# An antibody Fv against a cupin domain-containing protein from Nocardioides

Target sequence: MSAKEDGRVDLTRVAAELVGDLGNHASGRTARTIVHGSGLRTVVMALDTGRELADHKAPGPAVLQVLRGELELRWEGEVAVLREGELIPIPDAIHAVHAQTRCAFMLSVALPSA

Starting Fv, with each chain numbered sequentially: VH: EVQLQQPGPVLVKPGASVRMSCKASGYTFTSYIMNWVKQSHGKSLEWIGIITPYIGLIKYNQKFKGKATLTVDTSSSTAYMELNSLTSEDSAVYYCTRGLSKDSPSEAMEYWGQGTSVTVSS VL: DVVLTQTPLSLPVNIGDQASISCKSTKSLNFFGFGILLDWYLQKPGQSPQLLIYLASTRASGVPDRFSGSGSGTDFTLKISRVEAEDLGVYYCFQSLISPTFGSGTKLEIK

Folding the sequences together gives this model.
């Protein structure tokens, strides 16, 4: 059974697929929504070296988890360097993500139910 | 070519249930999200919910929890919606829609069925 | 709870006019640095809605370049550079960030 019937996702494989597809996107960015839950959104994203997600505030409480490679989370003059296997709560501030290497990471955000 | 085939109009009595289908063709069914949308007569659109066939997740608009039930049959590439305990407020056209590719961050509804008109009358 | 307010509700035009439709959200629709979860749909008379613009400004496949979307955060605009007869109908904005909702609609019609 290639897809898991209980909704399980192989994040290692997703990360590898998204990184492997970066050369097919001029933006140097690829992404896949993993969870569309009521009150939770989870997206895996890959960035080519030196690319960034610029200057945005999270739409709710969120965490960033590095699946592959190395990146920086930057906010308000602060920098956190994150490597594979590390997770950080995203600050309630305008922030940016900058790829130090070709990387993949997961964003999970809590969103209000209507 | 992508097609979402929905049944024609149905007339039902208050208190009954109706189950409508959305037969997908022209693409890999499990690679895309499926939405359902309600349009009351001559009015704006309401999002009912999403079902993600490749991972089996379902998200409902809170307004439709308990009213609508979304399922899929991946062997026949068919999505279903059941509406229970019908009232005149449920009279509407109901669309199934296919989202963009699972490899896109956008959840925009790229393809729409023709819609099933449900009329609830006493 | 996100409310999308469209203005105007009715937009009478002559063929060949430029048209502009506004959609304002009660909350920002930016999703990190990746995009803006705001889409535009057209429903022509007697037809199902069709996607025009997604991620605020990206035209869907087959949509003519006379359609353009712009905006970020809470304020969004759909423009039609030269209205054609096939463009008449009701335009809806849609957000999928927080409990997906449609705007109230803007009817584009002949003067």
């Amino acid at each position: 059974m290639s897809a898991k019937e209980d909704g399980r996702v192989d994040l290692t494989r997703v990360a590898a697929e998204l990184v492997g597809d970066l050369g097919n996107h001029a933006s140097g960015r690829t992404a896949r929504t993993i969870v569309h839950g009521s009150g939770l959104r989870t997206v895996v994203m890959a960035l080519d070296t030196g690319r960034e997600l610029a200057d945005h505030k999270a739409p709710g409480p969120a965490v960033l988890q590095v699946l592959r490679g190395e990146l920086e989370l930057r906010w308000e003059g602060e920098v956190a360097v994150l490597r594979e296997g590390e997770l950080i709560p995203i600050p309630d501030a305008i922030h940016a993500v900058h790829a130090q290497t070709r990387c993949a990471f997961m964003l999970s955000v809590a969103l209000p139910s209507a | 070519e992508v097609q979402l085939q929905q049944p024609g109009p149905v007339l039902v009595k208050p208190g009954a249930s109706v189950r409508m289908s959305c037969k997908a063709s022209g693409y890999t069914f499990t690679s895309y999200i499926m939405n359902w949308v309600k349009q009351s007569h001559g009015k704006s659109l309401e999002w009912i919910g999403i079902i993600t066939p490749y991972i089996g997740l379902i998200k409902y608009n809170q307004k439709f929890k308990g009213k609508a039930t979304l399922t899929v049959d991946t062997s026949s590439s068919t999505a279903y919606m059941e509406l229970n305990s019908l009232t005149s407020e449920d009279s509407a056209v109901y669309y199934c829609t296919r989202g963009l590719s699972k490899d896109s961050p956008s959840e925009a509804m790229e393809y729409w069925g023709q819609g099933t008109s449900v009329t609830v009358s006493s | 709870d996100v409310v999308l307010t469209q203005t105007p509700l009715s937009l009478p035009v002559n063929i060949g006019d430029q048209a502009s439709i506004s959609c304002k959200s009660t909350k920002s629709l930016n999703f990190f640095g990746f995009g803006i979860l705001l889409d535009w749909y057209l429903q022509k008379p007697g037809q199902s809605p069709q996607l025009l613009i997604y991620l605020a400004s990206t035209r869907a496949s087959g949509v003519p370049d006379r359609f353009s979307g712009s905006g970020s955060g809470t304020d969004f605009t759909l423009k039609i550079s030269r209205v054609e007869a096939e463009d008449l109908g009701v335009y809806y904005c849609f957000q999928s960030l927080i409990s997906p909702t449609f705007g109230s609609g803007t009817k584009l019609e002949i003067k």

All structures and binding changes described here were predicted by computer, not measured.

## The heavy-chain loops and their surroundings

The first candidate combined H:p.Ile33His and H:p.Ile55Pro, and the predicted effect was neutral. (H: and L: mark the binder's heavy and light chains; unprefixed residues are the target's.) H:Ile55 had rested against Val9 and Ile34, whereas proline only grazed Val9. Position H:33 had no steady contact either way. The starting Fv remained the working design.

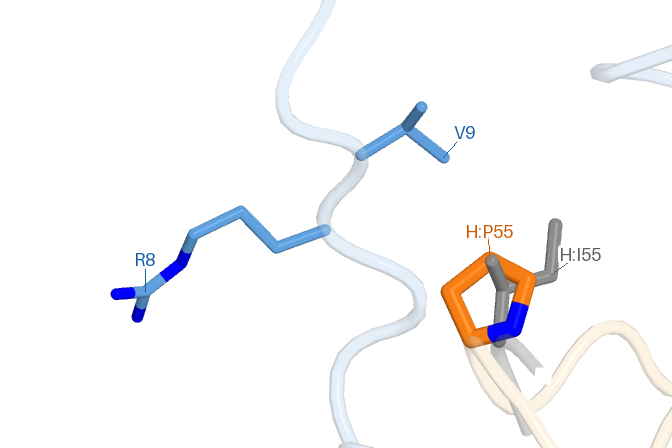
H:p.Ile55Pro near Arg8 and Val9, with the old binder overlaid on the new pose, the old side chain gray, the new one orange and target residues blue. Throughout, dashed lines are the polar contacts of just the one model drawn; the text goes by what most predictions agree on, which may be fewer bonds.

With H:p.Ile33Phe, H:p.Leu57Ile, H:p.Pro105Thr and L:p.Gly33Lys, the modelled interaction got weaker. Originally H:Leu57 had touched Val35, H:Pro105 had touched Ala31, and the L:Gly33 backbone had hydrogen-bonded to Arg29. Lysine may have crowded a spot suited to glycine, but the candidate had no reliable pose to confirm this.

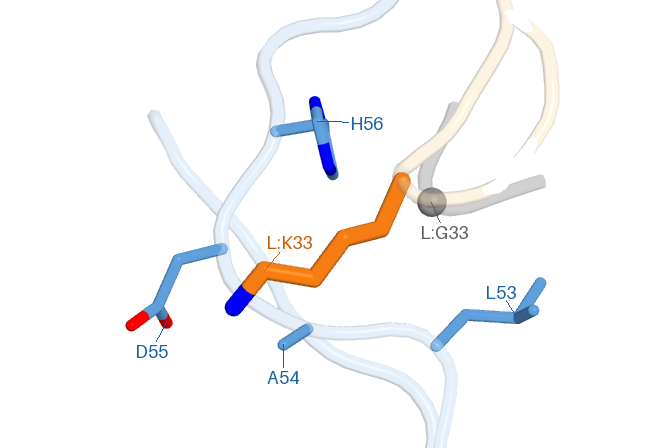
L:p.Gly33Lys overlaid on the earlier pose, near Leu53, Ala54, Asp55 and His56.

Pairing H:p.Ile55Pro with H:p.Ser106Gly strengthened the modelled interaction, and both entered the working design. The proline now lay against Ala3, while H:Leu57 left Val35. H:Gly106, like the serine, made no steady contact, but the neighboring H:Pro105 gained a backbone hydrogen bond to Thr33. L:Phe31 also reached Met45, and L:Phe34 reached Arg29. Glycine's flexibility may have let the loop settle differently, though neither mutation was tested alone.

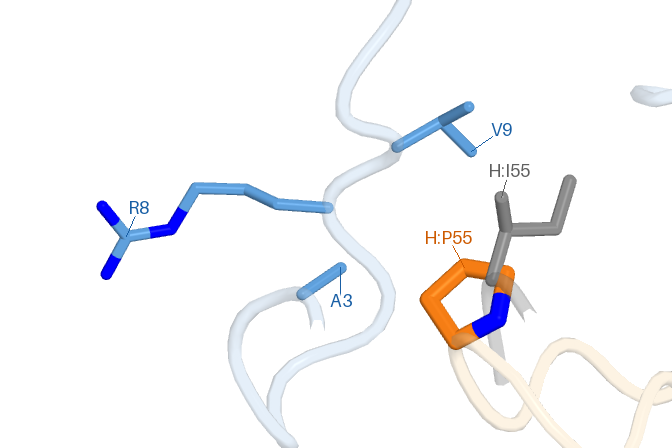
H:p.Ile55Pro near Ala3, Arg8 and Val9, with the old binder overlaid on the new pose.

H:p.Ser31Asp and H:p.Glu107Asp left the modelled interaction essentially unchanged and were set aside. H:Glu107 had simply leaned on His36; the shorter aspartate hydrogen-bonded to it and formed a salt bridge with Arg41. Position H:31 stayed out of steady contact. Why the new bonds brought no net gain was unclear.

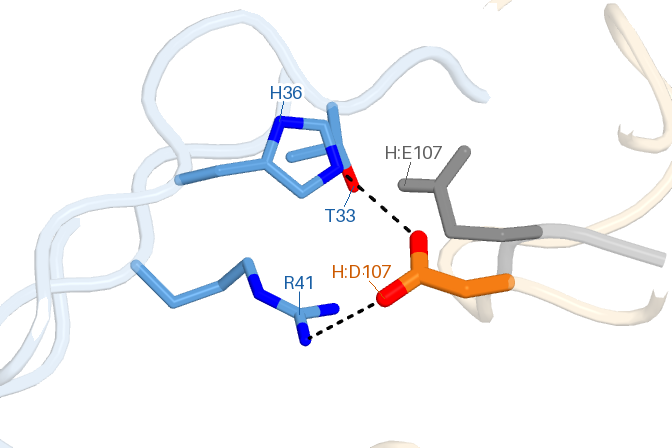
H:p.Glu107Asp with Thr33, His36 and Arg41.

## The light-chain aromatic contact and the heavy-chain flank

The predicted effect of H:p.Tyr54Lys, L:p.Asn30Asp and L:p.Phe32Leu was negative. H:Lys54 traded tyrosine's contacts with Met1 and Ala3 for a salt bridge to Glu5, and L:Asp30 moved against His56. L:Phe32 had filled a largely hydrophobic pocket. Leucine kept Ala58, Pro59, Leu107 and Val109 but lost Ala62, Ile90 and His56, including a backbone hydrogen bond. An underfilled pocket was a plausible cause.

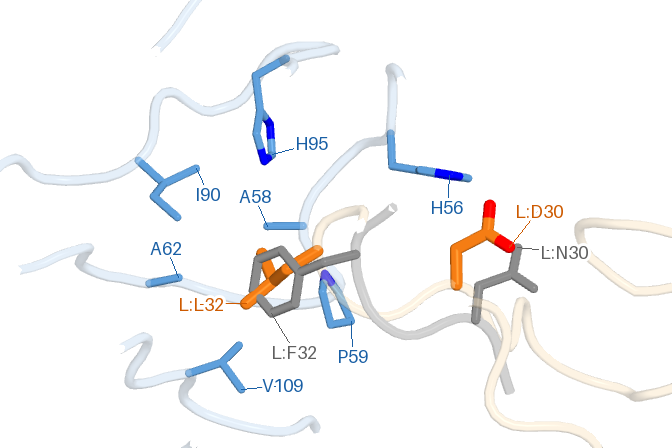
L:p.Phe32Leu and L:p.Asn30Asp with His56, Ala58, Pro59, Ala62, Ile90, His95 and Val109.

A candidate carrying H:p.Leu57Arg, H:p.Ser101Glu and L:p.Leu37Ile had a weaker modelled interaction. The original residues had only brushed the target: H:Leu57 at Gly7 and Ile34, H:Ser101 at Ala31 and Arg32, and L:Leu37 at Arg41. No dependable pose emerged, so contacts could not explain the decline.

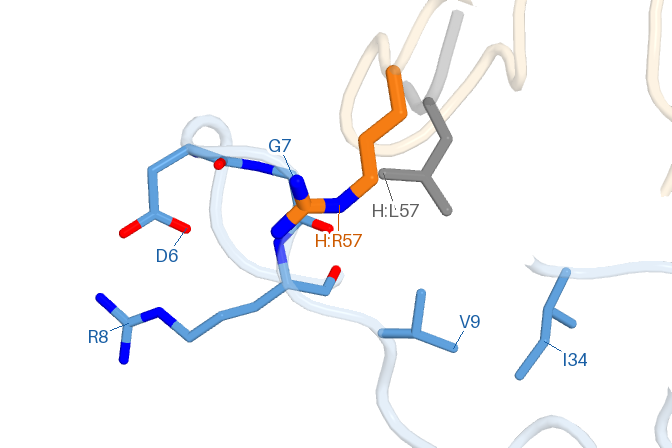
H:p.Leu57Arg overlaid on the earlier pose, near Asp6, Gly7, Arg8, Val9 and Ile34.

Under H:p.Ile50Met, H:p.Pro55Lys and L:p.Phe32Leu, the modelled interaction got much weaker. The mutations replaced the residues touching His36, Ala3 and the hydrophobic pocket, respectively, and the new pose was uncertain. This second decline with L:Leu32 fitted a need for the aromatic ring, without isolating it.

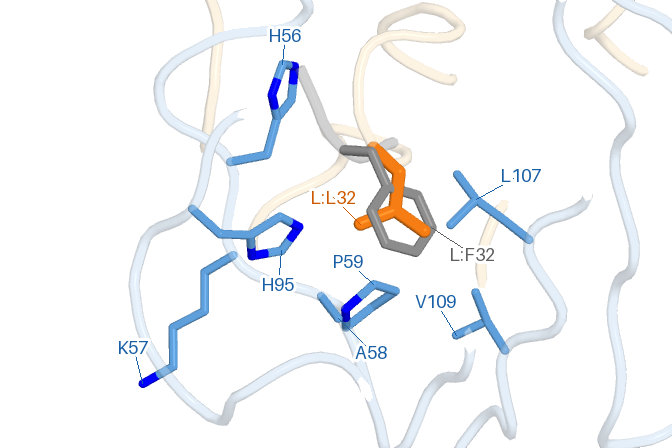
L:p.Phe32Leu near His56, Lys57, Ala58, Pro59, His95, Leu107 and Val109.

## Around His36 and Arg41

H:p.Ile33His, H:p.Asp103Val and H:p.Glu107Asp had a positive predicted effect and were carried forward. H:His33 hydrogen-bonded to the Thr33 backbone, which isoleucine's side chain could not do. H:Asp107 again bonded to His36 and Arg41, while H:Val103 kept aspartate's contact with His25 but lost its hydrogen bond. H:His33 and H:Asp107 had each appeared in neutral candidates, so the gain may have depended on the combination or on the valine.

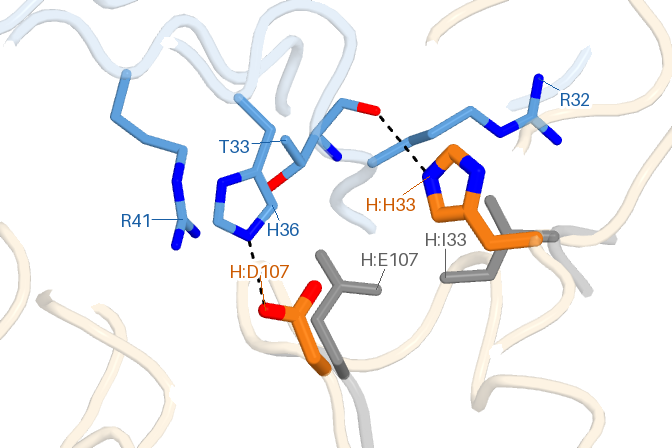
H:p.Glu107Asp and H:p.Ile33His with Arg32, Thr33, His36 and Arg41.

L:p.Asn30Asp with L:p.Ser99Asn made no appreciable difference to the modelled interaction, and the working design stood. Position L:30 still only skimmed the target, and L:Asn99 sat closer against Ala114 than serine had. H:Lys59 gained a hydrogen bond to the Gly37 backbone while L:Leu97 lost Leu111, perhaps an even exchange.

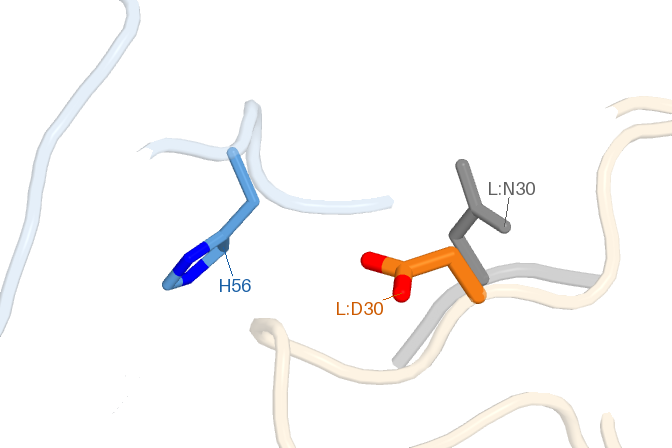
L:p.Asn30Asp beside His56.

The modelled interaction got stronger with H:p.Ser31Asp, H:p.Leu57Asp, L:p.Asn30Asp and L:p.Pro100Tyr, and all four joined the working design. H:Asp57 kept leucine's contacts with Val35 and His36 and added hydrogen bonds to the His36 backbone and side chain. L:Tyr100 exchanged proline's His36 contact for packing and a hydrogen bond with Arg41. These polar additions seemed the likeliest contributors, since H:Asp31 lost serine's backbone bond to Arg32 and L:Asp30 remained marginal.

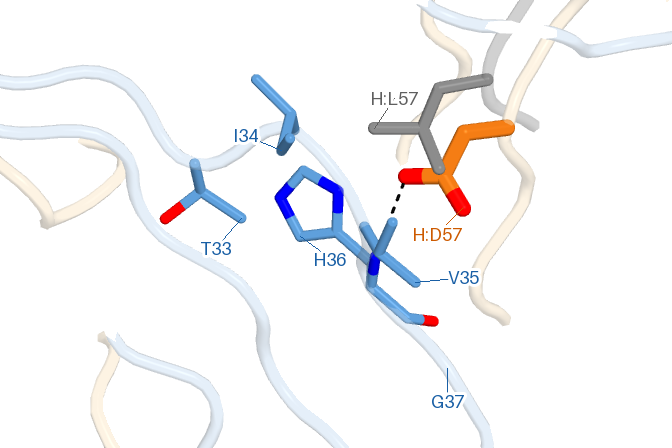
H:p.Leu57Asp with Thr33, Ile34, Val35, His36 and Gly37.

## The strand faces and the terminal loops

For H:p.Asp31Glu and L:p.Phe31Trp, the predicted effect was negative. H:Glu31 reached just to the edge of Arg32. L:Trp31 retained phenylalanine's contacts with Val43, Met45 and Val109 and added Arg41. However, H:Pro105 lost Met45, and the L:Gly33 backbone bond switched from Arg29 to His56, suggesting that the larger ring displaced its neighbors.

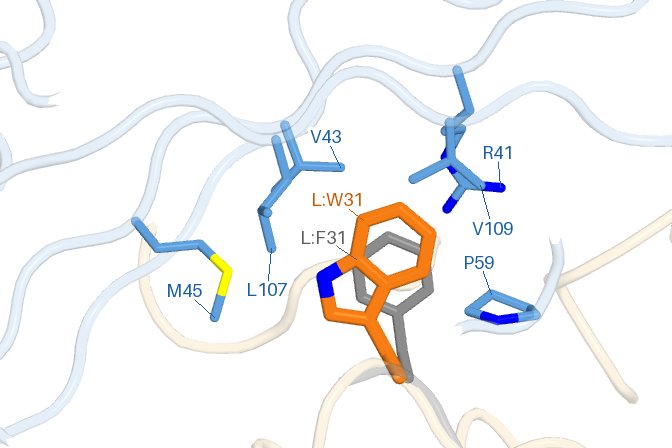
L:p.Phe31Trp with Arg41, Val43, Met45, Pro59, Leu107 and Val109.

H:p.Ile50Ser and L:p.Ile98Leu weakened the modelled interaction sharply. The small serine scarcely reached His36, where isoleucine had packed, and H:Asp57 lost its Val35 contact and a hydrogen bond to His36. L:Leu98 lost Leu111 and only grazed Pro112. Size may have mattered at the first position and branching at the second, but their shares could not be separated.

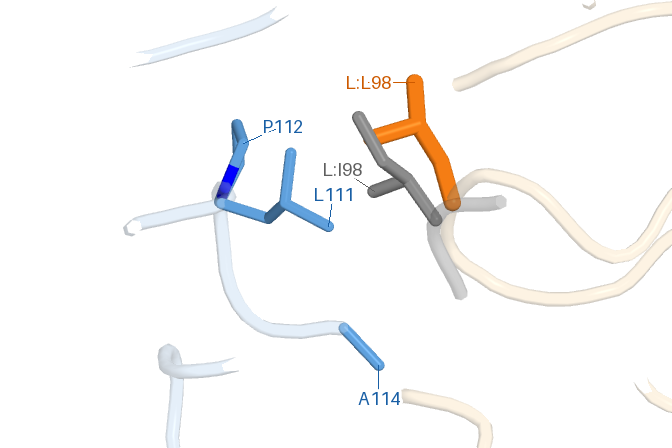
L:p.Ile98Leu with Leu111, Pro112 and Ala114.

The predicted effect of H:p.Tyr54Gly with H:p.Asp107Phe was strongly negative. H:Gly54 gave up Met1 and Ala3, merely brushing Lys4 and Glu5. H:Phe107 lay against Thr33, His36 and Arg41 but could supply neither aspartate's hydrogen bond nor its salt bridge, and H:Asp57 also lost a bond to His36. Disruption of this polar network probably contributed.

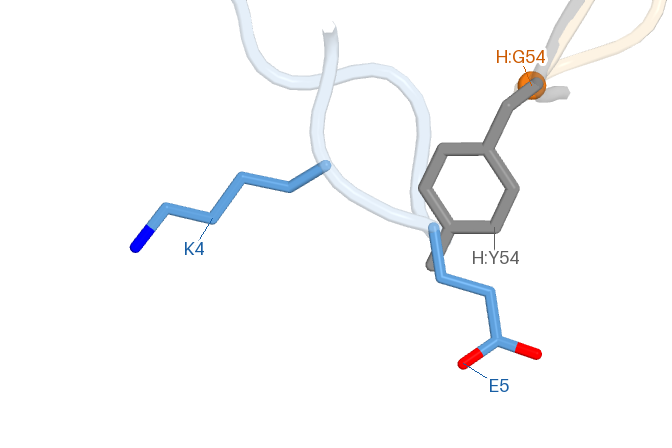
H:p.Tyr54Gly near Lys4 and Glu5, with the old binder overlaid on the new pose.

H:p.Tyr54Lys and L:p.Ile36Asn made the modelled interaction stronger and were adopted. Neither new residue held a steady contact, so the tyrosine's packing against Met1 and Ala3 appeared dispensable. Elsewhere, L:Phe31 gained Pro59, and H:Lys102 no longer sat close to the like-charged Arg32. Any benefit was probably indirect.

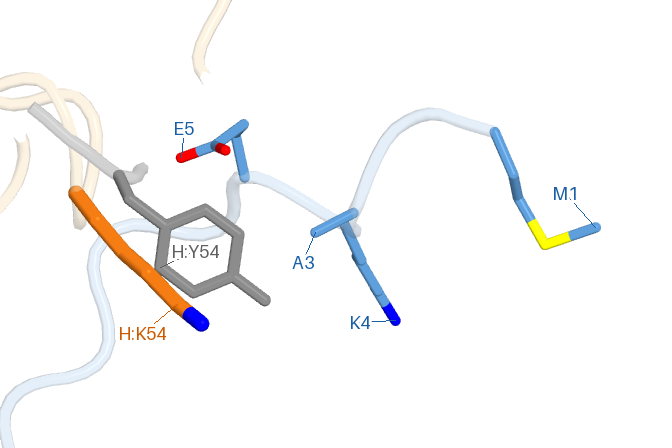
H:p.Tyr54Lys near Met1, Ala3, Lys4 and Glu5.

With H:p.Ile50Val, H:p.Lys54Arg, L:p.Gly33Glu and L:p.Ile98Val, the modelled interaction became far weaker. Valines shortened the side chains that had met His36, Leu111 and Pro112, and glutamate added bulk where the glycine backbone had bonded to Arg29. Without a trustworthy pose, the cause remained open.

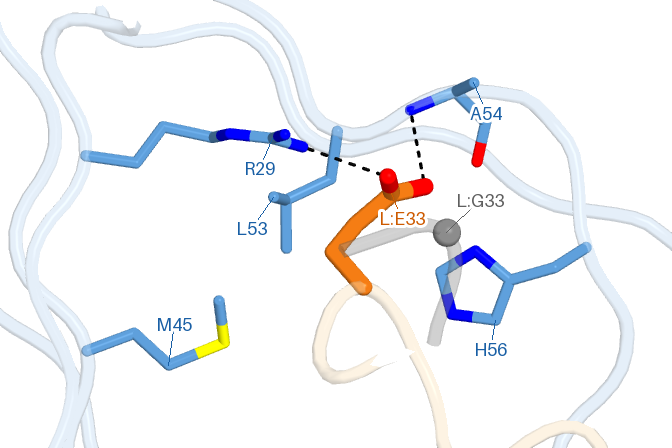
L:p.Gly33Glu near Arg29, Met45, Leu53, Ala54 and His56.

## The complete interface

The best design was the working design that had acquired H:p.Tyr54Lys and L:p.Ile36Asn. Its modelled interaction was far stronger than the starting Fv's, and its interface was predicted with confidence.

Final Fv: VH: EVQLQQPGPVLVKPGASVRMSCKASGYTFTDYHMNWVKQSHGKSLEWIGIITPKPGDIKYNQKFKGKATLTVDTSSSTAYMELNSLTSEDSAVYYCTRGLSKVSPGDAMEYWGQGTSVTVSS VL: DVVLTQTPLSLPVNIGDQASISCKSTKSLDFFGFGNLLDWYLQKPGQSPQLLIYLASTRASGVPDRFSGSGSGTDFTLKISRVEAEDLGVYYCFQSLISYTFGSGTKLEIK

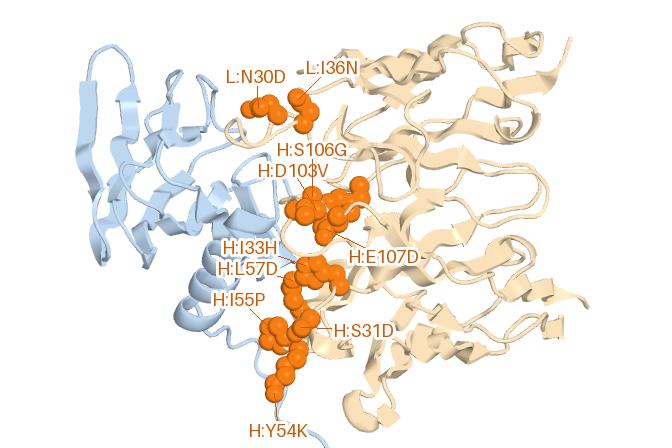
The final complex, with the target pale blue, the binder pale orange and side chains that differ from the start as orange spheres.

## What the target wants from a binder

The predictions favored a hydrophobic patch beside a polar network. The patch centered on phenylalanines: L:Phe32 in the pocket lined by Ala58, Pro59, Ala62, Leu107 and Val109, L:Phe31 over Val43 and Met45, and L:Phe34 against Ala31, Met45 and Leu53. H:Pro105 adjoined them, and L:Ile98 covered Leu111 and Pro112.

The network called for hydrogen-bonding and acidic side chains: H:Asp57 and H:Asp107 at His36, H:Asp107 and L:Tyr100 at Arg41, and H:His33 at the Thr33 backbone, with H:Ile50 supporting His36.

The predictions disfavored candidates that shrank L:Phe32, enlarged L:Phe31, put a long charged residue at L:Gly33, replaced H:Ile50 or L:Ile98, or put an aromatic ring at H:Asp107. Because every candidate carried several mutations, these preferences remained inferences from combinations.